# Substitutions in a minibinder against a plant NADH-ubiquinone oxidoreductase subunit domain

The target was a flowering-plant protein containing the N-terminal domain of the NADH-ubiquinone oxidoreductase 21 kDa subunit.

Target sequence: MNTDITASTKPEYPVVDRNPPFTKVVGNFNTLDYLRFVTITGVSVTVGYLSGIKPGIRGPSMVTGGLIGVMGGFMYAYQNSAGRLMGFFPNDDEVARLNKK

Starting sequence of the 83-residue minibinder: EKEDLKIKIKMLLIEQGQQKKLYIGFSKLFKKIAKKLLKDFKKKTGSEKKAKGNEKNIKINEKILYIIYKIQNAELTYWFLNL

A model of the two together, with the target as the first chain:
Amino acid sequence: MNTDITASTKPEYPVVDRNPPFTKVVGNFNTLDYLRFVTITGVSVTVGYLSGIKPGIRGPSMVTGGLIGVMGGFMYAYQNSAGRLMGFFPNDDEVARLNKK
Amino acid sequence: EKEDLKIKIKMLLIEQGQQKKLYIGFSKLFKKIAKKLLKDFKKKTGSEKKAKGNEKNIKINEKILYIIYKIQNAELTYWFLNL
């Protein structure tokens, strides 16, 4: 009660890899990245199907919507994983893995 | 201190470059698949009106992919400014 722990509160995200290769970024996807990818893809497929009902092009619209969802979702997951490796996003798990060696 | 900022800027540019590379590759791939999809749909349906509707939908989806890319770059810039 009498002494506050003066934590070093530097808002630092240590750099794990300054220029991570594509395979390292994809290999560093966590559960949240996969969940975000699945959610974005699912929403995009649903929206694609629904937007195609009126013009009578449900099948092609669902396919193209799903494709955009997969591509956009992957880009989002990639950005989060690469950002954690490069220190732009919170990366406590990555730092802990470095220390465990 | 000045060197730390320069390093962060270079790393931001690297991240944005990787996102641009992904966008360019995905855009090319989408165009290839979309052309094949439109061709197959035109054969199957026989309706010129539905084929035109599908072509318009493909163009909208290309624009959506570009917008997603732009939003992701803006998010990276926001995180950088939020030092």

The site ran along a largely hydrophobic helical stretch of the target, from P60 to M86, and took in the flanking loops and part of the N-terminal segment. The binder laid two helices against it. Structures and outcomes alike were computed, with no measured affinities behind them. Each step was compared with the best design so far, called the reference, and its substitutions were carried forward only where stated.

Step 1. With E15V and Q18S in its first helix, the binder was predicted to form its complex as readily as the reference. Valine kept the packing against target M86 but lost A82. Serine still met target Y78 but made no hydrogen bond to the backbone of P20. Small gains elsewhere, including binder Q19 against target M75, may have offset these losses.

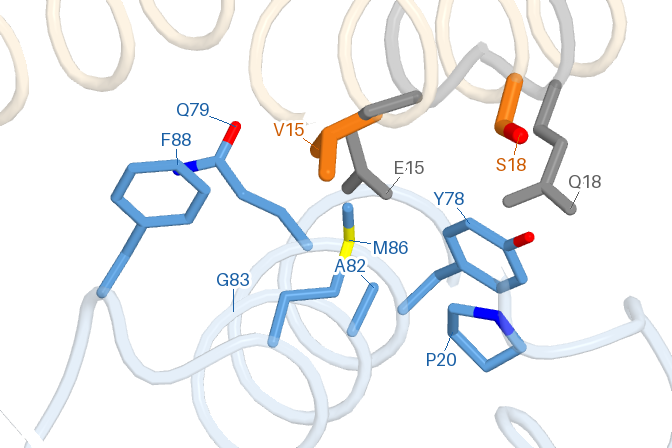
E15V and Q18S near target P20, Y78, A82 and M86, with old side chains in gray, new ones in orange and target residues in blue. These views use one predicted model apiece and draw its polar contacts as dashes; only those that persist from model to model count as bonds in the text.

Step 2. Carrying I33N and N57Y, the binder was predicted to bind worse than the reference. Binder I33 had rested on target L67, while N57 had met target S61 and hydrogen-bonded to T64. The variant could not be placed reliably, so no new contacts were available to explain the result or separate the substitutions.

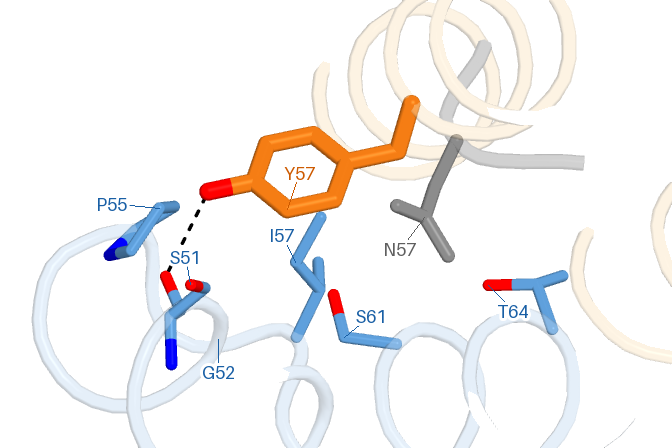
N57Y with target S51, I57, S61 and T64.

Step 3. I7H and I68Q were computed to be a probable wash. Binder position 7 only grazed target R18 with either side chain. In the second helix, isoleucine 68 had packed against target G72, whereas glutamine merely brushed target I68 and G72. Neither binder position appeared to bear much of the interface.

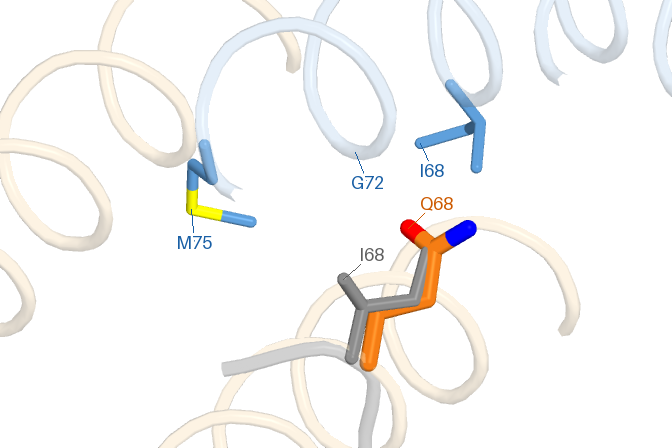
Binder substitution I68Q with target I68, G72 and M75.

Step 4. With K2P and N54L, the modelled association seemed to improve, and the variant became the reference. Binder position 2 had no lasting contact before or after. Position 54, in the second helix, lay against target I57 and P60 in both designs. Leucine plausibly suited these nonpolar partners better than an amide did, although its effect was not separated from the proline's.

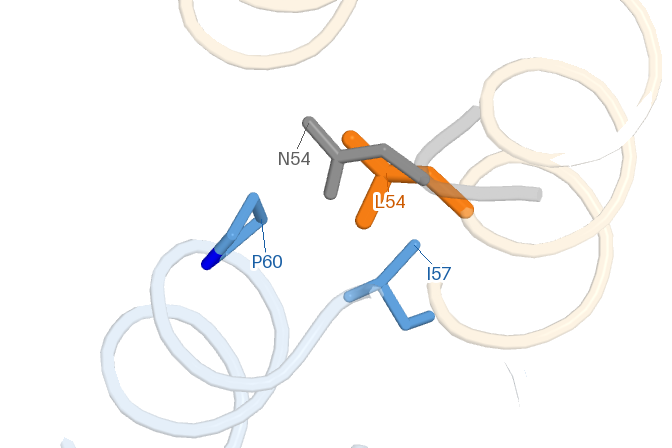
N54L with target I57 and P60.

Step 5. The predicted effect of F80V and L83Q was strongly favorable for binding, and both were carried forward. Near the binder's C-terminus, F80 had made no steady contact, but the smaller valine settled against target F88. The terminal residue went from grazing target A7, S8 and E12 to grazing E12, Y13 and F88. New hydrogen bonds joined binder Q72 to target Q79 and binder W79 to the backbone of target F88, suggesting that this end of the helix sat more snugly.

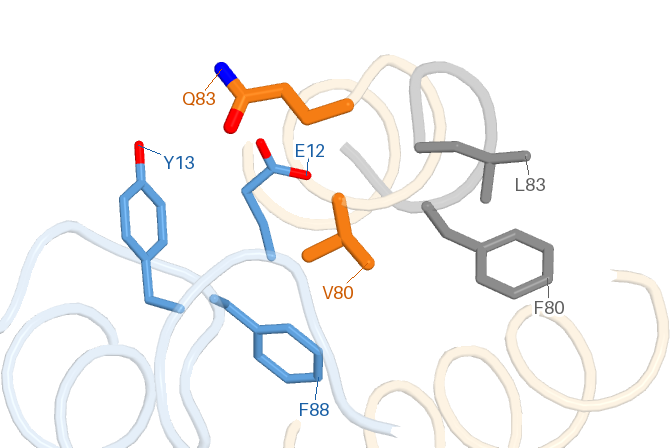
F80V and L83Q with target E12, Y13 and F88.

Step 6. After D4L and M11R, the complex was expected to form as readily as before. Binder position 4 lost only glancing contacts with target S8 and K10. Binder M11 had lain among target P11, V15, R18, M86 and F88; arginine kept V15 and F88 and hydrogen-bonded to the backbone of M86. Its long, flexible stem may have stood in for methionine.

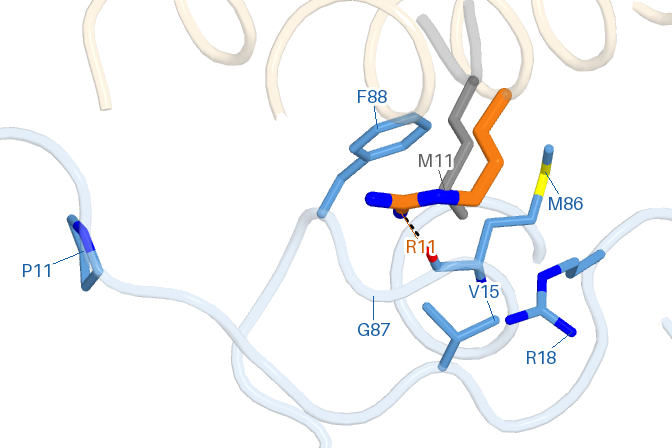
M11R with target P11, V15, R18, M86 and F88.

Step 7. Carrying N73P and W79K, the binder had weaker predicted binding than the reference. Binder W79 had packed against target F89 and hydrogen-bonded to the backbone of F88, whereas lysine scarcely reached F89. Position 73 remained peripheral, but proline tends to distort helices, and neighboring Q72 lost its hydrogen bond to the backbone of target G72. Either substitution could have been responsible.

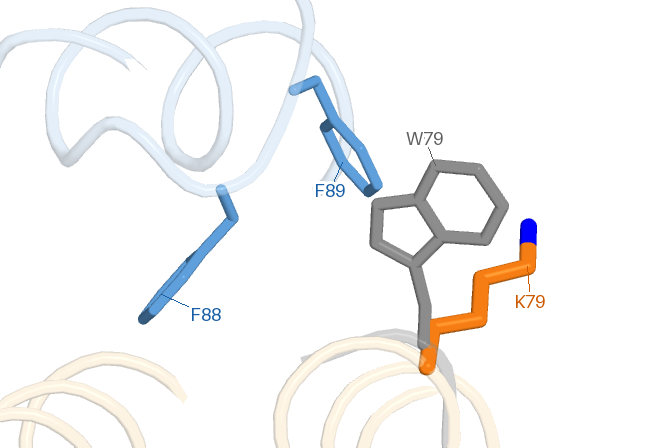
W79K with target F88 and F89.

Step 8. L37E and F41Y probably made no difference to predicted binding. In the binder's first helix, position 37 still met target P60 and V63, and position 41 still met target I57 and P60. Tyrosine preserved the aromatic ring, and the methylene groups of glutamate may have replaced part of the leucine surface.

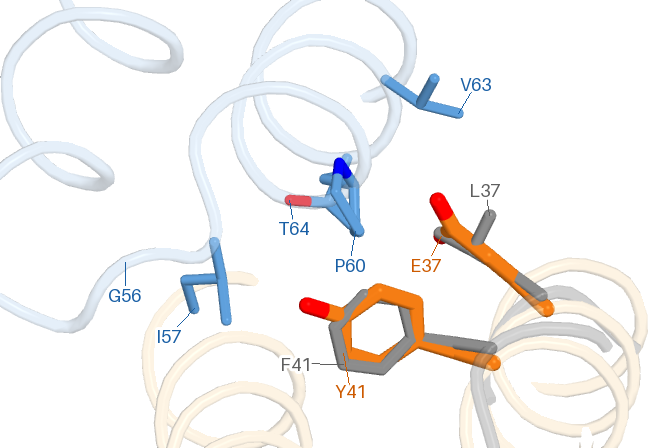
L37E and F41Y with target I57, P60 and V63.

Step 9. With Q19F and I33F, the computed association seemed to deteriorate. Binder Q19 had hydrogen-bonded to the backbone of target M75; phenylalanine packed against M75 and Q79 but could not supply that bond. Binder F33 added target V63 to its contact with L67. Meanwhile binder I14, E15 and Q18 each lost packing, so the bulkier rings may have disturbed the seating of the first helix.

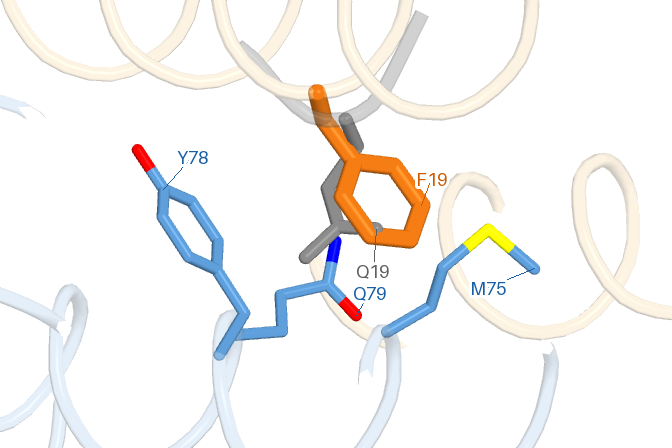
Q19F with target M75, Y78 and Q79.

Step 10. The predicted effect of L37M and L54V was neutral. Methionine kept target P60 and V63 and also reached T64, while valine kept target I57 and P60. Target I57 lost contact with binder F41 and N57 but gained binder K50. This patch appeared to accept nonpolar side chains of several shapes.

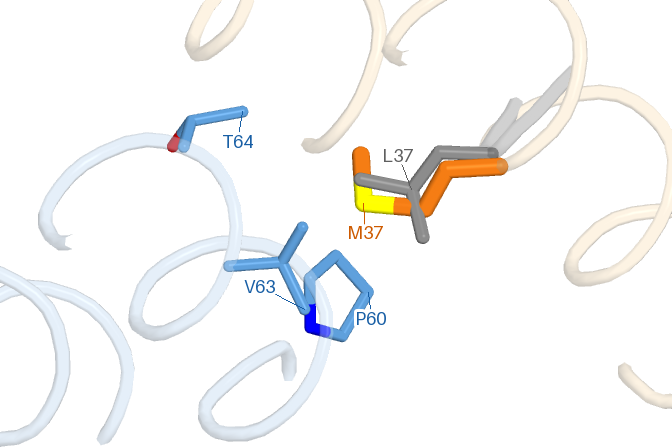
L37M with target P60, V63 and T64.

Step 11. Once the binder underwent M11L and V80L, its complex was predicted to form far less readily. Leucine 11 kept most of methionine's partners but lost target V15, and leucine 80 gave up valine's packing against target F88. Binder Q72 also lost its hold on target G72 and Y76. Two chemically conservative substitutions thus altered contacts on both helices, and neither could be blamed alone.

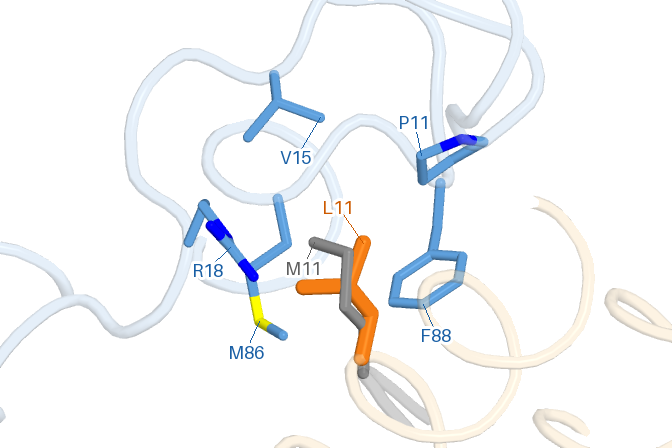
M11L with target P11, V15, R18, M86 and F88.

Step 12. Carrying M11I and E75K, the binder was computed to bind far worse than the reference. Isoleucine retained target M86 and F88 but lost P11, V15 and R18. Binder position 75 made only glancing contacts with either charge, and Q72 again lost target G72 and Y76. Taken with steps 6 and 11, this suggested that position 11 needed enough length to reach target V15, though each variant carried a second substitution.

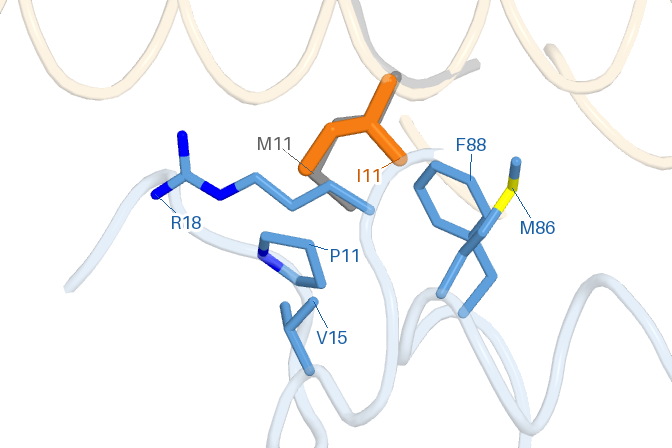
M11I with target P11, V15, R18, M86 and F88.

Step 13. E15L and G53A gave a probable improvement in predicted binding, and both entered the reference. Binder E15 had met target A82 and M86; leucine instead lay against M86 and F88, replacing a charge beside two hydrophobic side chains. Alanine 53 packed against target I57, which glycine had hardly touched, and may also have steadied the second helix. Binder Q18 gained a hydrogen bond to target Y78. Either substitution, or both, could have helped.

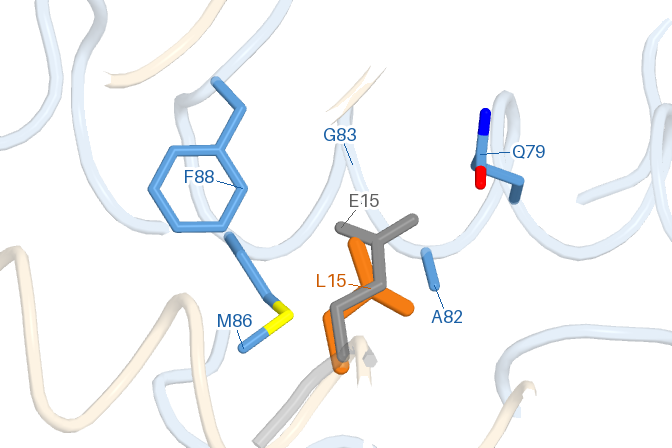
E15L with target A82, M86 and F88.

Step 14. With I14Y and N61T, the modelled association seemed to hold. Tyrosine kept target N19, exchanged M86 for P20 and hydrogen-bonded to the P20 backbone. Threonine preserved the packing against target T64 and I68 but lacked asparagine's hydrogen bond to T64. The gain and loss may have cancelled, or both may have mattered little.

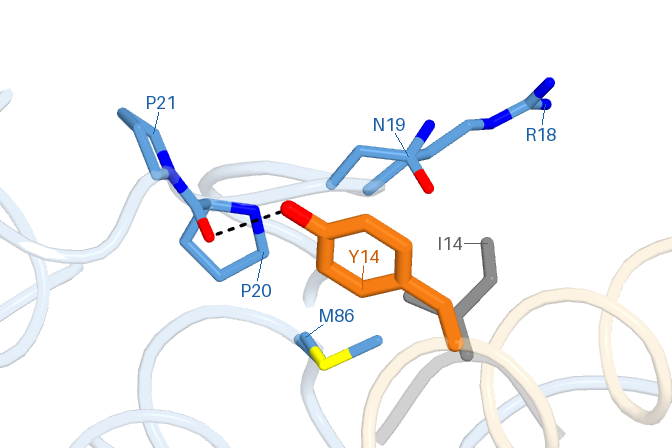
I14Y with target N19, P20 and M86.

Step 15. The computed effect of N57K and L65F was neutral for binding. Binder N57 had hydrogen-bonded to target S61 and T64; the longer lysine bonded to S51 instead and stayed against I57. Phenylalanine 65 added target M75 to I68 and M71, but binder L29, A53 and N61 each lost some packing. The contacts seemed to have been redistributed without net benefit.

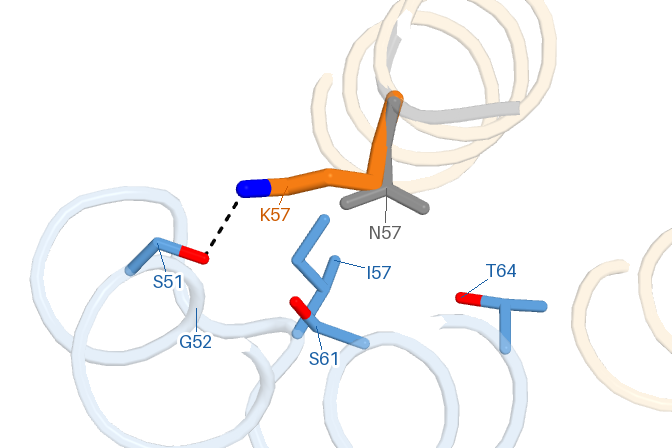
N57K with target S51, I57, S61 and T64.

Step 16. After F30V and F41G, the complex was expected to form less readily. Binder F30 had spanned target T64, L67, I68 and M71, of which valine reached only L67 and M71. Glycine 41 left nothing to cover target I57 and P60, and binder L37 and A53 lost their packing too. Removing both rings probably stripped too much hydrophobic surface from the first helix.

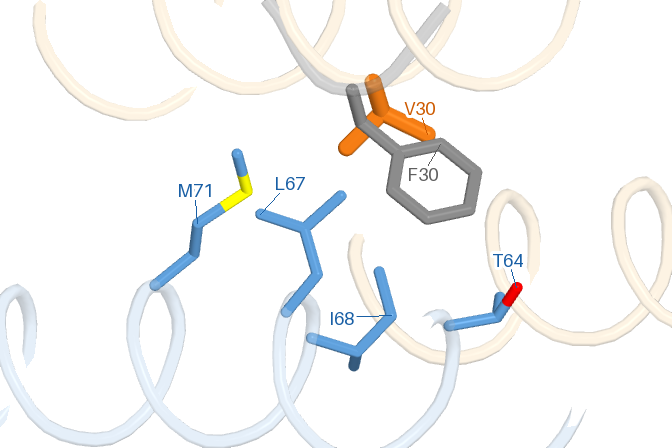
F30V with target T64, L67, I68 and M71.

Step 17. Carrying N61A and V80L, the binder was predicted to bind worse than the reference. Alanine kept target I68 but lost both the hydrogen bond and the packing at T64, where threonine had lost only the bond. Leucine 80 again failed to engage target F88. The repetition pointed toward valine as the better fit there, without isolating its contribution.

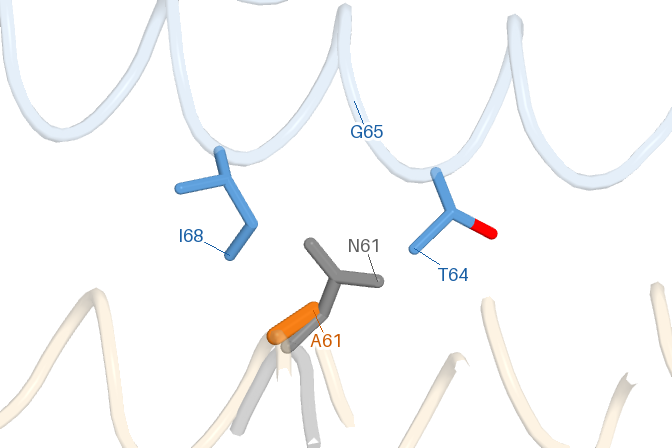
N61A with target T64, G65 and I68.

Step 18. L5T and I14T were modelled as a probable wash. Binder L5 had no regular partner, and threonine only brushed target T9. At binder position 14, threonine kept target M86 but lost N19. Together with the earlier tyrosine, this suggested that position 14 tolerated changes in both size and polarity.

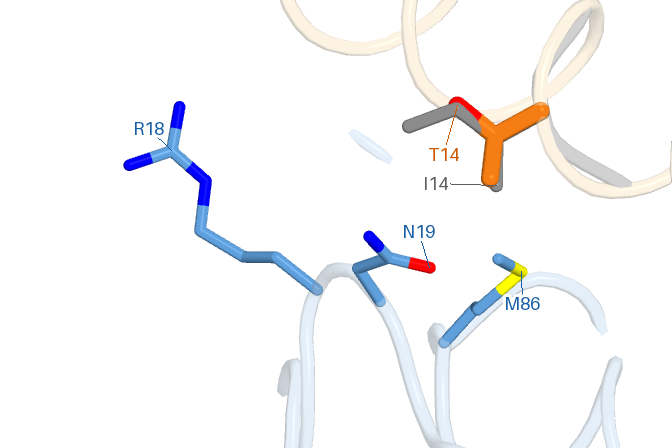
I14T with target R18, N19 and M86.

Step 19. With K8W and I9L, the predicted association seemed to weaken. Binder K8 had packed against target K10 and shared a main-chain hydrogen bond with T9. Tryptophan lost that bond and spread onto target P11 and F88, both of which binder M11 relinquished. Binder position 9 had no steady contact in either form, so crowding by the indole ring was a plausible, though unproven, explanation.

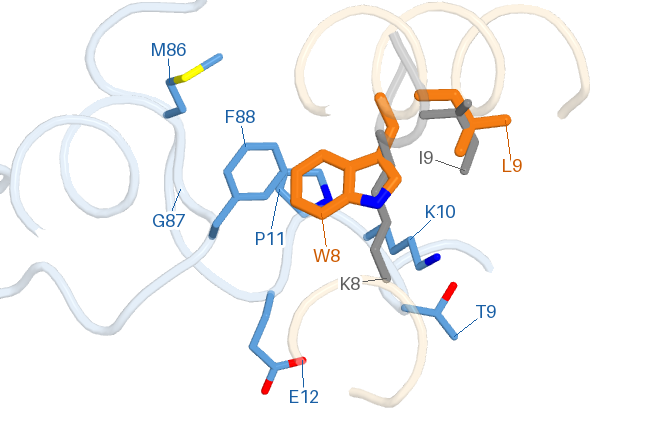
K8W and I9L with target T9, K10, P11 and F88.

The best design overall was the reference established in step 13. It carried K2P, E15L, G53A, N54L, F80V and L83Q, had a confidently modelled interface, and was predicted to bind far better than the starting design.

Final sequence: EPEDLKIKIKMLLILQGQQKKLYIGFSKLFKKIAKKLLKDFKKKTGSEKKAKALEKNIKINEKILYIIYKIQNAELTYWVLNQ

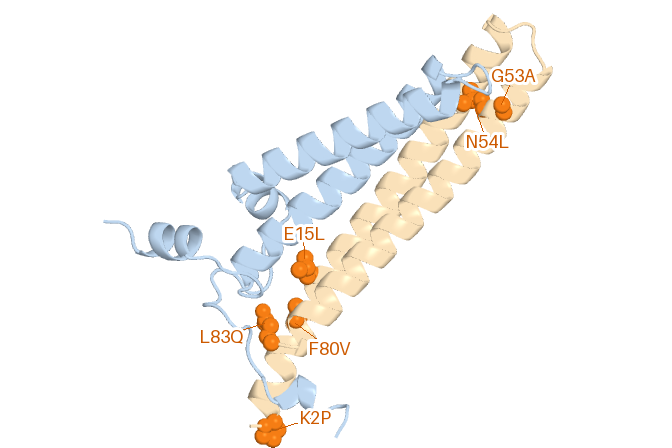
The whole final complex, with the target in pale blue, the binder in pale orange and the side chains that differ from the start as orange spheres.

The predictions favored a binder that covered the target's helical stretch with a continuous hydrophobic face. Binder L22, F26, F30, I33 and L65 supplied its center, while F41, A53 and an aliphatic residue at 54 covered the patch around target I57 and P60. Around target M86 and F88, the favored arrangement had a long, flexible side chain at binder position 11, leucine at 15, tryptophan at 79, valine at 80 and glutamine at 83. Binder Q19 and Q72 added hydrogen bonds to the target backbone, and a small polar residue at 61 maintained contact with target T64. Binder positions 14 and 37 allowed more variety.

The predictions disfavored variants with leucine or isoleucine at binder position 11, leucine at 80, lysine at 79, proline at 73, asparagine or phenylalanine at 33, small residues at both 30 and 41, or aromatic rings at the hydrogen-bonding positions 8, 19 and 57. Because the substitutions came in pairs, each single-position preference remained an inference.